# Nanobody design against a DUF2255 family protein

## The starting interface

The starting design is a nanobody (VHH) that sets all three CDR loops against a DUF2255 family protein from unclassified Chloroflexota. The structures are modeled, and every effect on binding is an estimate that no experiment has tested.

Target sequence: MSFPPATLALLDRTAEVDIETRSAKGAAHRVPIWVVVDGEDVFVRTYRGDKSRWYRELRAAPGALVAGSKRIGVRAVPATDRESIRRTSDAYRAKYAKSGSLNSMLRQAVLDTTLRLEPA

Starting nanobody: QVQLVETGGGLVQPGGSLRLSCTASGFTFSDYNMNWVRQAPGKGLEWLSGIFFDGSDTYYADSVKGRFTISRDNAKNTLYLQMNSLQPDDTAVYFCAKPKHDTPPDFGSVHGGIWGQGTQVTVSS

Computed backbone of the complex, before any changes:
């Protein structure tokens, strides 16, 4: 199952998308992240690795993306193959070309945090 | 409980230099990216510079690139801004800023964070 085209377009246009995740005890957390789209695939990365609560929680259980008024259920699949990493880096370059912080998402040390998000 | 205290502002002639300091308390300073922003009289906030939590990368707005240098000393919980070649258009209150979240790396946003009281920089002859 893939995301609807309208959902992909919304995520692609939204500079900071909220991710909502839950702890094992059920407490909800919601923070902004950078989400990128390539074709029908949705990718995310964290520049802080396991220091990012959203990253740990999303790897452990499904969460949701929130963009505008839309809430989109997602699950994370590790995407650490070379092609997924390249696609994600290229999508970050395209979407965030004007941000001075772009390189933080392209550094070798963070490439293995790449996740593909799928409908949940 | 989070406190950010900026010092080092003052009056300087065009072409001069100042070094600003920002002392942080109430949070684990070395966990957060930090920013400098300024507000000129009657204007909105302008993001100037950002630095990664461990000091590994620095970022600058085009308006200050090459003239300003951001740095941090995590052992002293202190953020710095070295300002060279100051011009009258640099006259503003300067603030250091902690982001609300440690998640998106964007240093160009000036919303949603915690700021200090600011320090006045005035560039005039």
């Amino acid at each position: 199952m893939s995301f609807p085209p309208a959902t992909l377009a919304l995520l692609d246009r939204t500079a900071e998308v909220d991710i909502e995740t839950r702890s094992a005890k059920g407490a909800a957390h919601r923070v902004p992240i950078w989400v990128v789209v390539d074709g029908e695939d949705v990718f995310v990365r964290t520049y802080r690795g396991d220091k990012s609560r959203w990253y740990r929680e999303l790897r452990a259980a499904p969460g949701a993306l929130v963009a505008g008024s839309k809430r989109i259920g997602v699950r994370a699949v590790p995407a650490t193959d070379r092609e997924s990493i390249r696609r994600t880096s290229d999508a970050y370059r395209a979407k965030y070309a004007k941000s001075g912080s772009l390189n933080s998402m392209l550094r070798q040390a963070v490439l293995d945090t790449t996740l593909r998000l799928e409908p949940a | 409980q989070v406190q950010l205290v900026e010092t080092g502002g003052g009056l300087v002639q065009p072409g001069g230099s100042l070094r600003l300091s920002c002392t942080a308390s109430g949070f684990t300073f070395s966990d957060y990216n930090m920013n400098w922003v300024r507000q000129a009289p009657g204007k909105g906030l302008e993001w100037l510079s950002g630095i990664f939590f461990d000091g590994s990368d620095t970022y600058y707005a085009d308006s200050v690139k090459g003239r300003f240098t951001i740095s941090r000393d995590n052992a002293k919980n202190t953020l710095y801004l070295q300002m060279n070649s100051l011009q009258p258009d640099d006259t503003a209150v300067y603030f250091c800023a902690k982001p609300k979240h440690d998640t998106p790396p964007d240093f160009g946003s000036v919303h949603g964070g915690i700021w200090g009281q600011g320090t006045q920089v005035t560039v005039s002859s």

Numbering is sequential along each chain and follows no antibody scheme.

In CDR1, Asp31 pairs with the target's Lys51, and Asn33 hydrogen bonds to its Tyr47. CDR2 rests Phe52 against target Tyr47 and Ser104, while Ser56 and Asp57 engage target Arg107. In CDR3, Asp102 forms a salt bridge with target Arg48, and Thr103, Pro104 and Pro105 lie across a largely nonpolar target surface that includes Val31, Pro32, Trp34, Trp54 and Met105.

Each step edits the best design so far, called the parent, and is compared with it. Edits are always in the nanobody.

## Around the target's Trp34 and Ser104

The first step, Asp106His in CDR3, is predicted to diminish binding sharply. The aspartate lies against target Trp34, close to the like charge of Glu16. Histidine would ease that repulsion, yet the edited nanobody cannot be placed reliably on the target. The ring may be too bulky here, though there are no new contacts to confirm it. Asp106 stays.

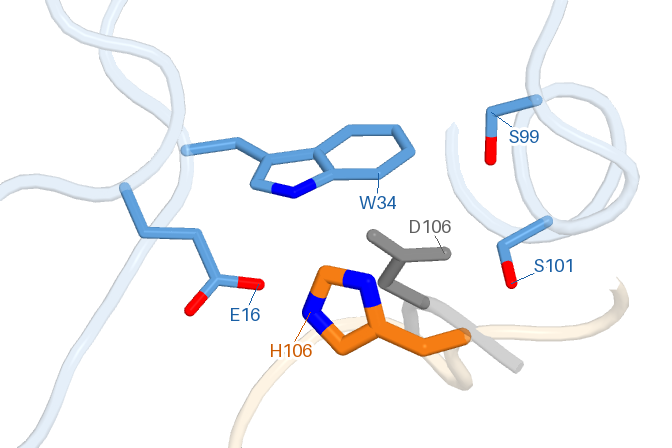
Asp106His beside target Glu16, Trp34, Ser99 and Ser101, with the old side chain in gray, the new one in orange and target residues in blue. In every panel, a dashed line is a polar contact in that particular model; the discussion ignores those that don't recur across predictions.

With Phe52Leu in CDR2 and Pro104Leu in CDR3, predicted affinity increases. Leu52 keeps the phenylalanine's contacts with target Tyr47 and Ser104. Leu104 still meets target Glu16 and Pro32, trades Trp34 for Ile33, and adds a backbone hydrogen bond to Tyr47. Unlike proline, leucine has a backbone NH to donate, which may explain the gain, although neither edit is tested alone.

Elsewhere, the nanobody's Asp31 gains a salt bridge to target Arg48 and its Asn33 settles against Tyr47, while its Asp57 and His101 lose Arg107 and Val31, respectively. Both edits carry forward.

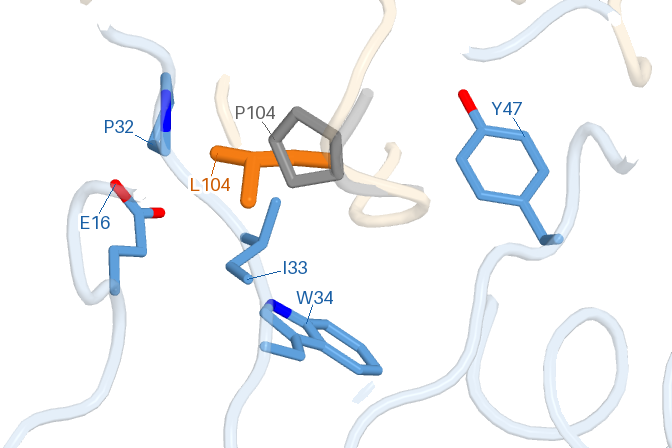
Pro104Leu among target Glu16, Pro32, Ile33, Trp34 and Tyr47.

Ser30Asp in CDR1 and Tyr59Gln in CDR2 together are predicted to boost binding. Ser30 has no lasting partner, whereas Asp30 just reaches target Lys51, whose charge complements it. Tyr59 only skims target Gly100, Ser101, Asn103 and Ser104, while Gln59 rests on Gly100. Either peripheral change could be responsible, and this design becomes the parent.

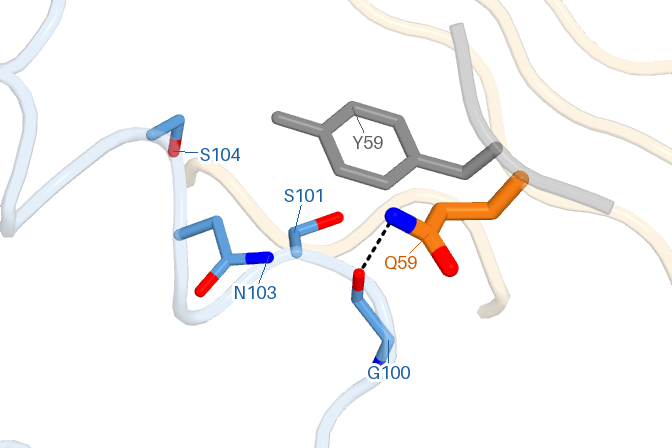
Tyr59Gln near target Gly100, Ser101, Asn103 and Ser104.

## The CDR3 tip and the target's basic residues

Thr103Phe in CDR3 brings a large predicted loss. Threonine fits against target Val31 and Trp54 and hydrogen bonds to the backbone of Pro32. Phenylalanine touches Val31 and Pro32 but gives up both Trp54 and the hydrogen bond. New packing by nanobody residues 52, 104 and 105 does not compensate, suggesting that this site suits a small side chain with a hydroxyl. The parent is kept.

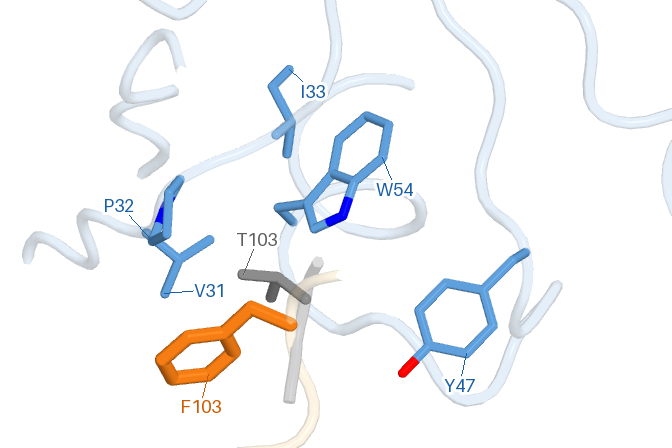
Thr103Phe with target Val31, Pro32, Ile33, Tyr47 and Trp54.

The next step combines Asp54Glu in CDR2 with Pro105Trp in CDR3, and the result is expected to be a much weaker binder. In the parent, Asp54 only grazes target Arg107, while Pro105 nestles among target Trp34, Tyr47 and Met105 and makes a backbone hydrogen bond to Ser101. No dependable complex emerges for the variant. Tryptophan plausibly overfills the proline's site, but the edits cannot be separated, and both are dropped.

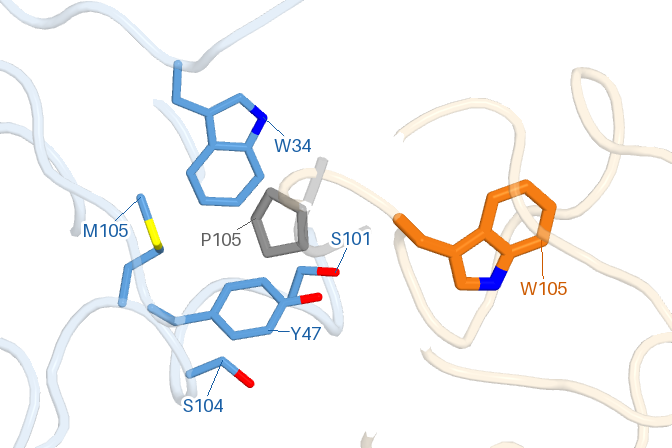
Pro105Trp among target Trp34, Tyr47, Ser101, Ser104 and Met105.

A design with Phe53Gln in CDR2 and Pro105Ile is predicted to bind far worse. Phe53 lies against target Tyr47, Arg48 and Lys51, so this step removes an aromatic surface along with the proline ring that restrains CDR3. The variant's position on the target is uncertain, and either change could be the cause. Neither is retained.

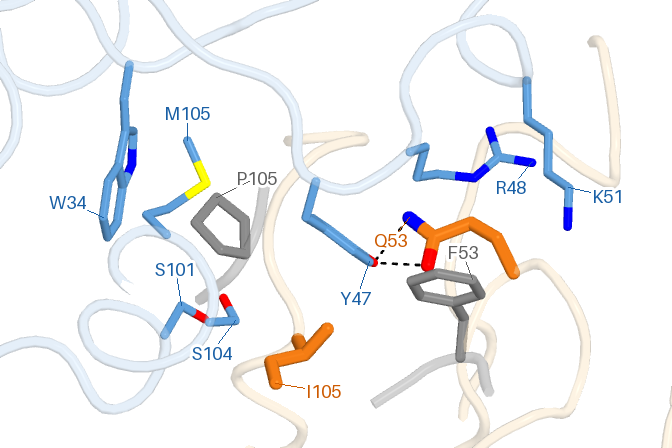
Pro105Ile and Phe53Gln with target Trp34, Tyr47, Arg48, Lys51 and Met105.

When Asp31Trp in CDR1 accompanies Phe53Asp, predicted affinity decreases steeply. The parent's Asp31 forms salt bridges with target Arg48 and Lys51, which its Phe53 also contacts. The acid and the aromatic ring effectively change places, and no convincing binding mode results. Their roles do not appear interchangeable, and the parent stands.

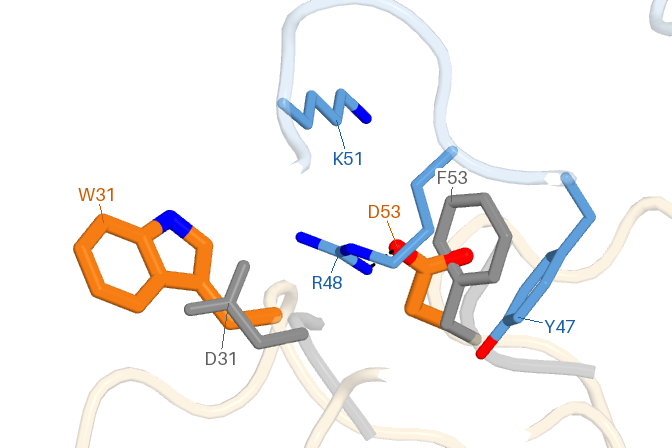
Phe53Asp and Asp31Trp beside target Tyr47, Arg48 and Lys51.

Leu104Lys is predicted to diminish binding. Lysine keeps the contacts with target Glu16 and Pro32 and the backbone bond to Tyr47, and even adds a salt bridge to Glu16, but it loses Ile33. The ion pair probably fails to repay the lost nonpolar packing and the cost of stripping water from a charge. Leu104 remains.

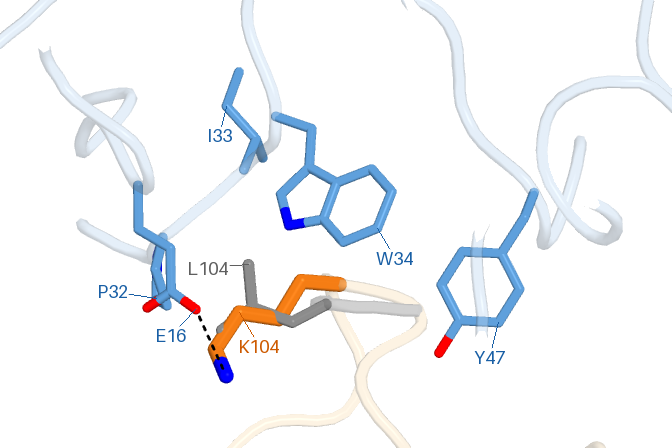
Leu104Lys among target Glu16, Pro32, Ile33, Trp34 and Tyr47.

Asp31Gln, paired with His101Phe in CDR3, leaves predicted affinity about unchanged. Gln31 holds the backbone hydrogen bond to target Arg48 but loses the salt bridges to Arg48 and Lys51. Phe101 keeps the histidine's contact with target Pro32 and adds Val31, and the nanobody's Asp106 gains a hydrogen bond to target Ser99. Gains may cancel losses, or both edits may matter little. Neither is adopted.

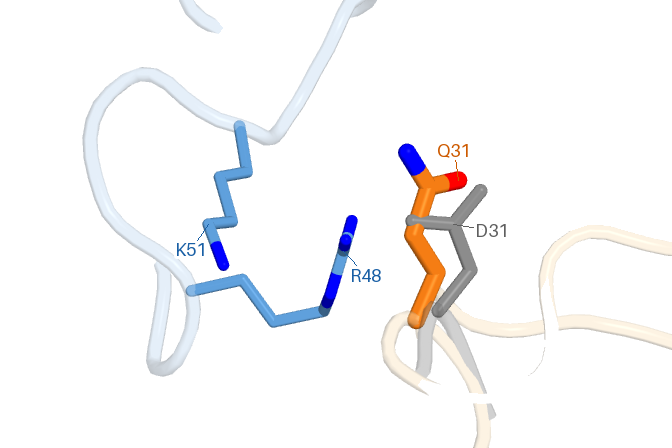
Asp31Gln next to target Arg48 and Lys51.

Pro105Ala on its own gives a predicted loss. Alanine preserves the backbone bond to target Ser101 and the contact with Tyr47, but no longer reaches Trp34 or Met105. The proline ring seems to fill this hydrophobic site better and may also hold the loop in shape, so it stays.

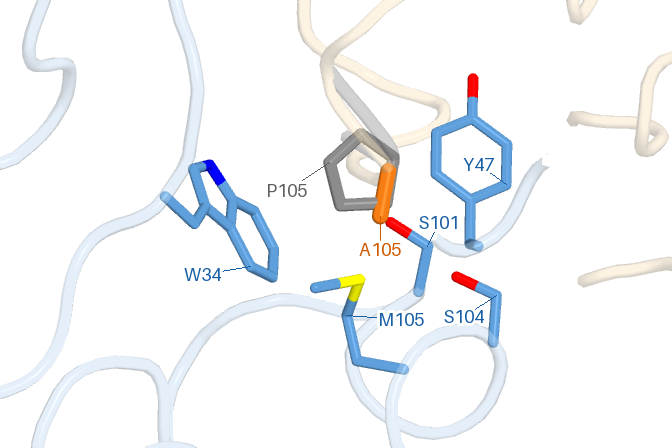
Pro105Ala with target Trp34, Tyr47, Ser101, Ser104 and Met105.

Phe53Asp, now made alone, is predicted to bind much worse. Aspartate forms a salt bridge with target Arg48 in place of the ring's packing against Tyr47, Arg48 and Lys51. The nanobody's Asn33 and Leu52 also stop packing against Tyr47. Phe53 apparently supports a cluster around that tyrosine which charge pairing cannot replace, and the edit is discarded.

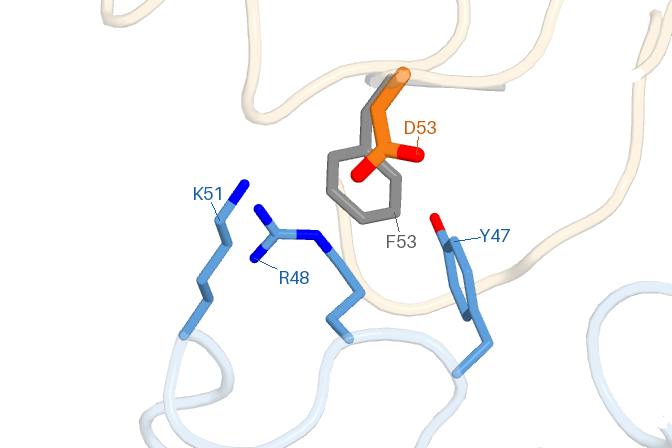
Phe53Asp beside target Tyr47, Arg48 and Lys51.

## CDR3 along the target's Glu16, Pro32 and Trp34

Thr103Asn with Leu104Val is expected to make a far weaker binder. Asn103 still touches target Val31 and Trp54 but lacks threonine's hydrogen bond to the Pro32 backbone. Val104 retains the leucine's contacts and adds target Trp34. The missing bond is a reasonable suspect, since Thr103Phe loses it too, although valine's branching close to the backbone could also strain the loop. The parent is unchanged.

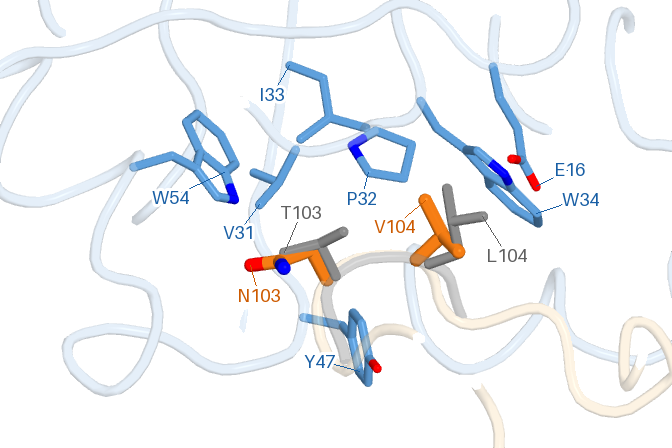
Leu104Val and Thr103Asn with target Glu16, Val31, Pro32, Ile33, Trp34 and Trp54.

Asp106Ser yields a predicted gain. In this parent, Asp106 only brushes target Trp34, Ser99 and Ser101, and serine makes similarly faint contact with Glu16 and Trp34. The nanobody's Asp31 now packs against target Arg48, its Phe107 gains Gly100 but loses a backbone bond to Ser101, and its Phe53 loses Lys51. These shifts offer no clear explanation. A small neutral residue may avoid repulsion from Glu16 without the bulk of histidine. Ser106 joins the parent.

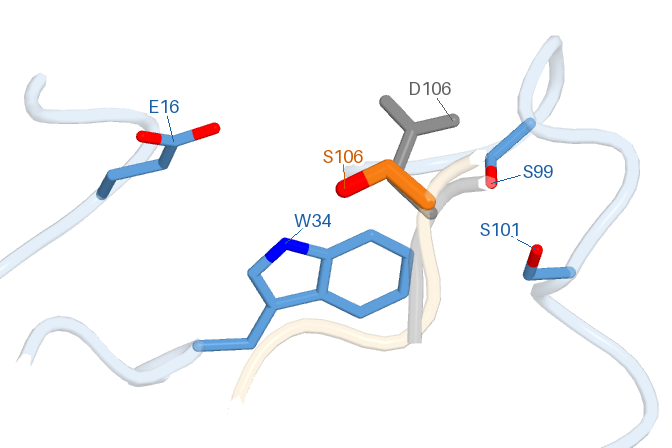
Asp106Ser near target Glu16, Trp34, Ser99 and Ser101.

With Pro105His and Ser106Gly, predicted affinity decreases greatly. His105 leaves the proline's site among target Trp34, Tyr47, Ser101 and Met105 and hydrogen bonds to Glu16, while Gly106 has no stable contact. Their neighbors shift too: Thr103 loses target Trp54, and Leu104 exchanges target Glu16 and Pro32 for Tyr47 and Met105. Removing a proline and adding a flexible glycine may let the whole tip rearrange. Both edits are set aside.

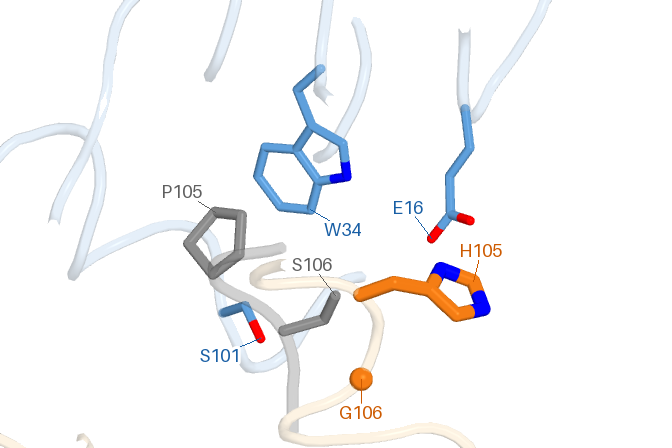
Pro105His and Ser106Gly with target Glu16, Trp34 and Ser101, the parent overlaid on the new pose.

The pair Asp31Gly and Leu104Gln is predicted to diminish binding severely. Glycine removes the side chain that pairs with target Arg48 and Lys51, and glutamine puts a polar amide where leucine meets target Glu16, Pro32 and Ile33. The modeled complex is too uncertain to interpret, so the weakening of both patches is only a likely explanation. The parent is retained.

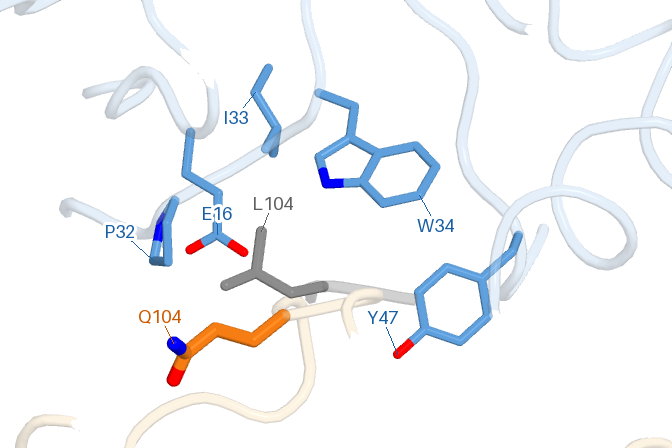
Leu104Gln among target Glu16, Pro32, Ile33, Trp34 and Tyr47.

Combining Asp31Tyr with Thr103Ile produces a large predicted loss. Tyrosine cannot form the aspartate's salt bridges, and isoleucine, though branched like threonine, has no hydroxyl for the backbone of target Pro32. Without a trustworthy placement or either edit tested alone, the cause stays open. Neither edit carries forward.

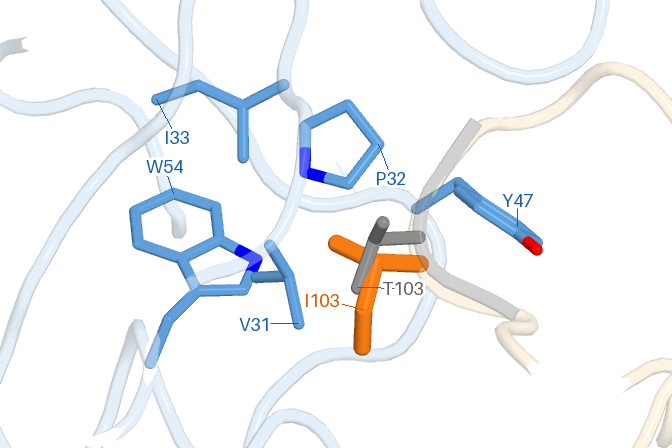
Thr103Ile with target Val31, Pro32, Ile33, Tyr47 and Trp54.

## The interface as a whole

The best design carries Ser30Asp, Phe52Leu, Tyr59Gln, Pro104Leu and Asp106Ser. It is expected to be a much stronger binder than the starting nanobody, and its interface is modeled with confidence.

Final nanobody: QVQLVETGGGLVQPGGSLRLSCTASGFTFDDYNMNWVRQAPGKGLEWLSGILFDGSDTQYADSVKGRFTISRDNAKNTLYLQMNSLQPDDTAVYFCAKPKHDTLPSFGSVHGGIWGQGTQVTVSS

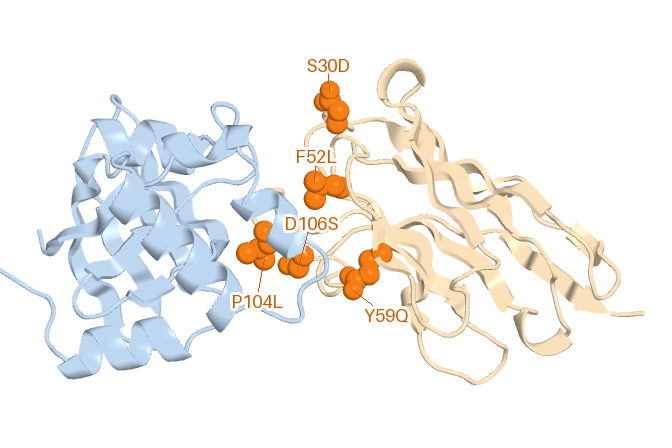
The whole final complex, with the target in pale blue, the nanobody in pale orange and side chains that differ from the start as orange spheres.

The predictions favor a CDR3 tip that closely fits the target's nonpolar surface. Threonine suits position 103, where it packs against target Val31 and Trp54 and bonds to the Pro32 backbone. Leucine suits 104, reaching target Ile33 while its backbone bonds to Tyr47. Proline suits 105, among target Trp34, Tyr47 and Met105, and small, neutral serine is preferred at 106. The nanobody's Asp102 ties this loop to target Arg48, though no step tests it.

In CDR2, the favored design has aromatic Phe53 against target Tyr47 and Arg48, hydrophobic Leu52 beside it, and Asp54 and Ser56 engaging target Arg107. In CDR1, Asn33 bonds to target Tyr47, and an acid at 31 complements target Arg48 and Lys51, although glutamine is tolerated there alongside His101Phe.

The predictions disfavor large rings at 103 or 106, trimming or otherwise replacing Pro105, and trading nonpolar packing at 53 or 104 for a charge, even when that charge finds a salt bridge.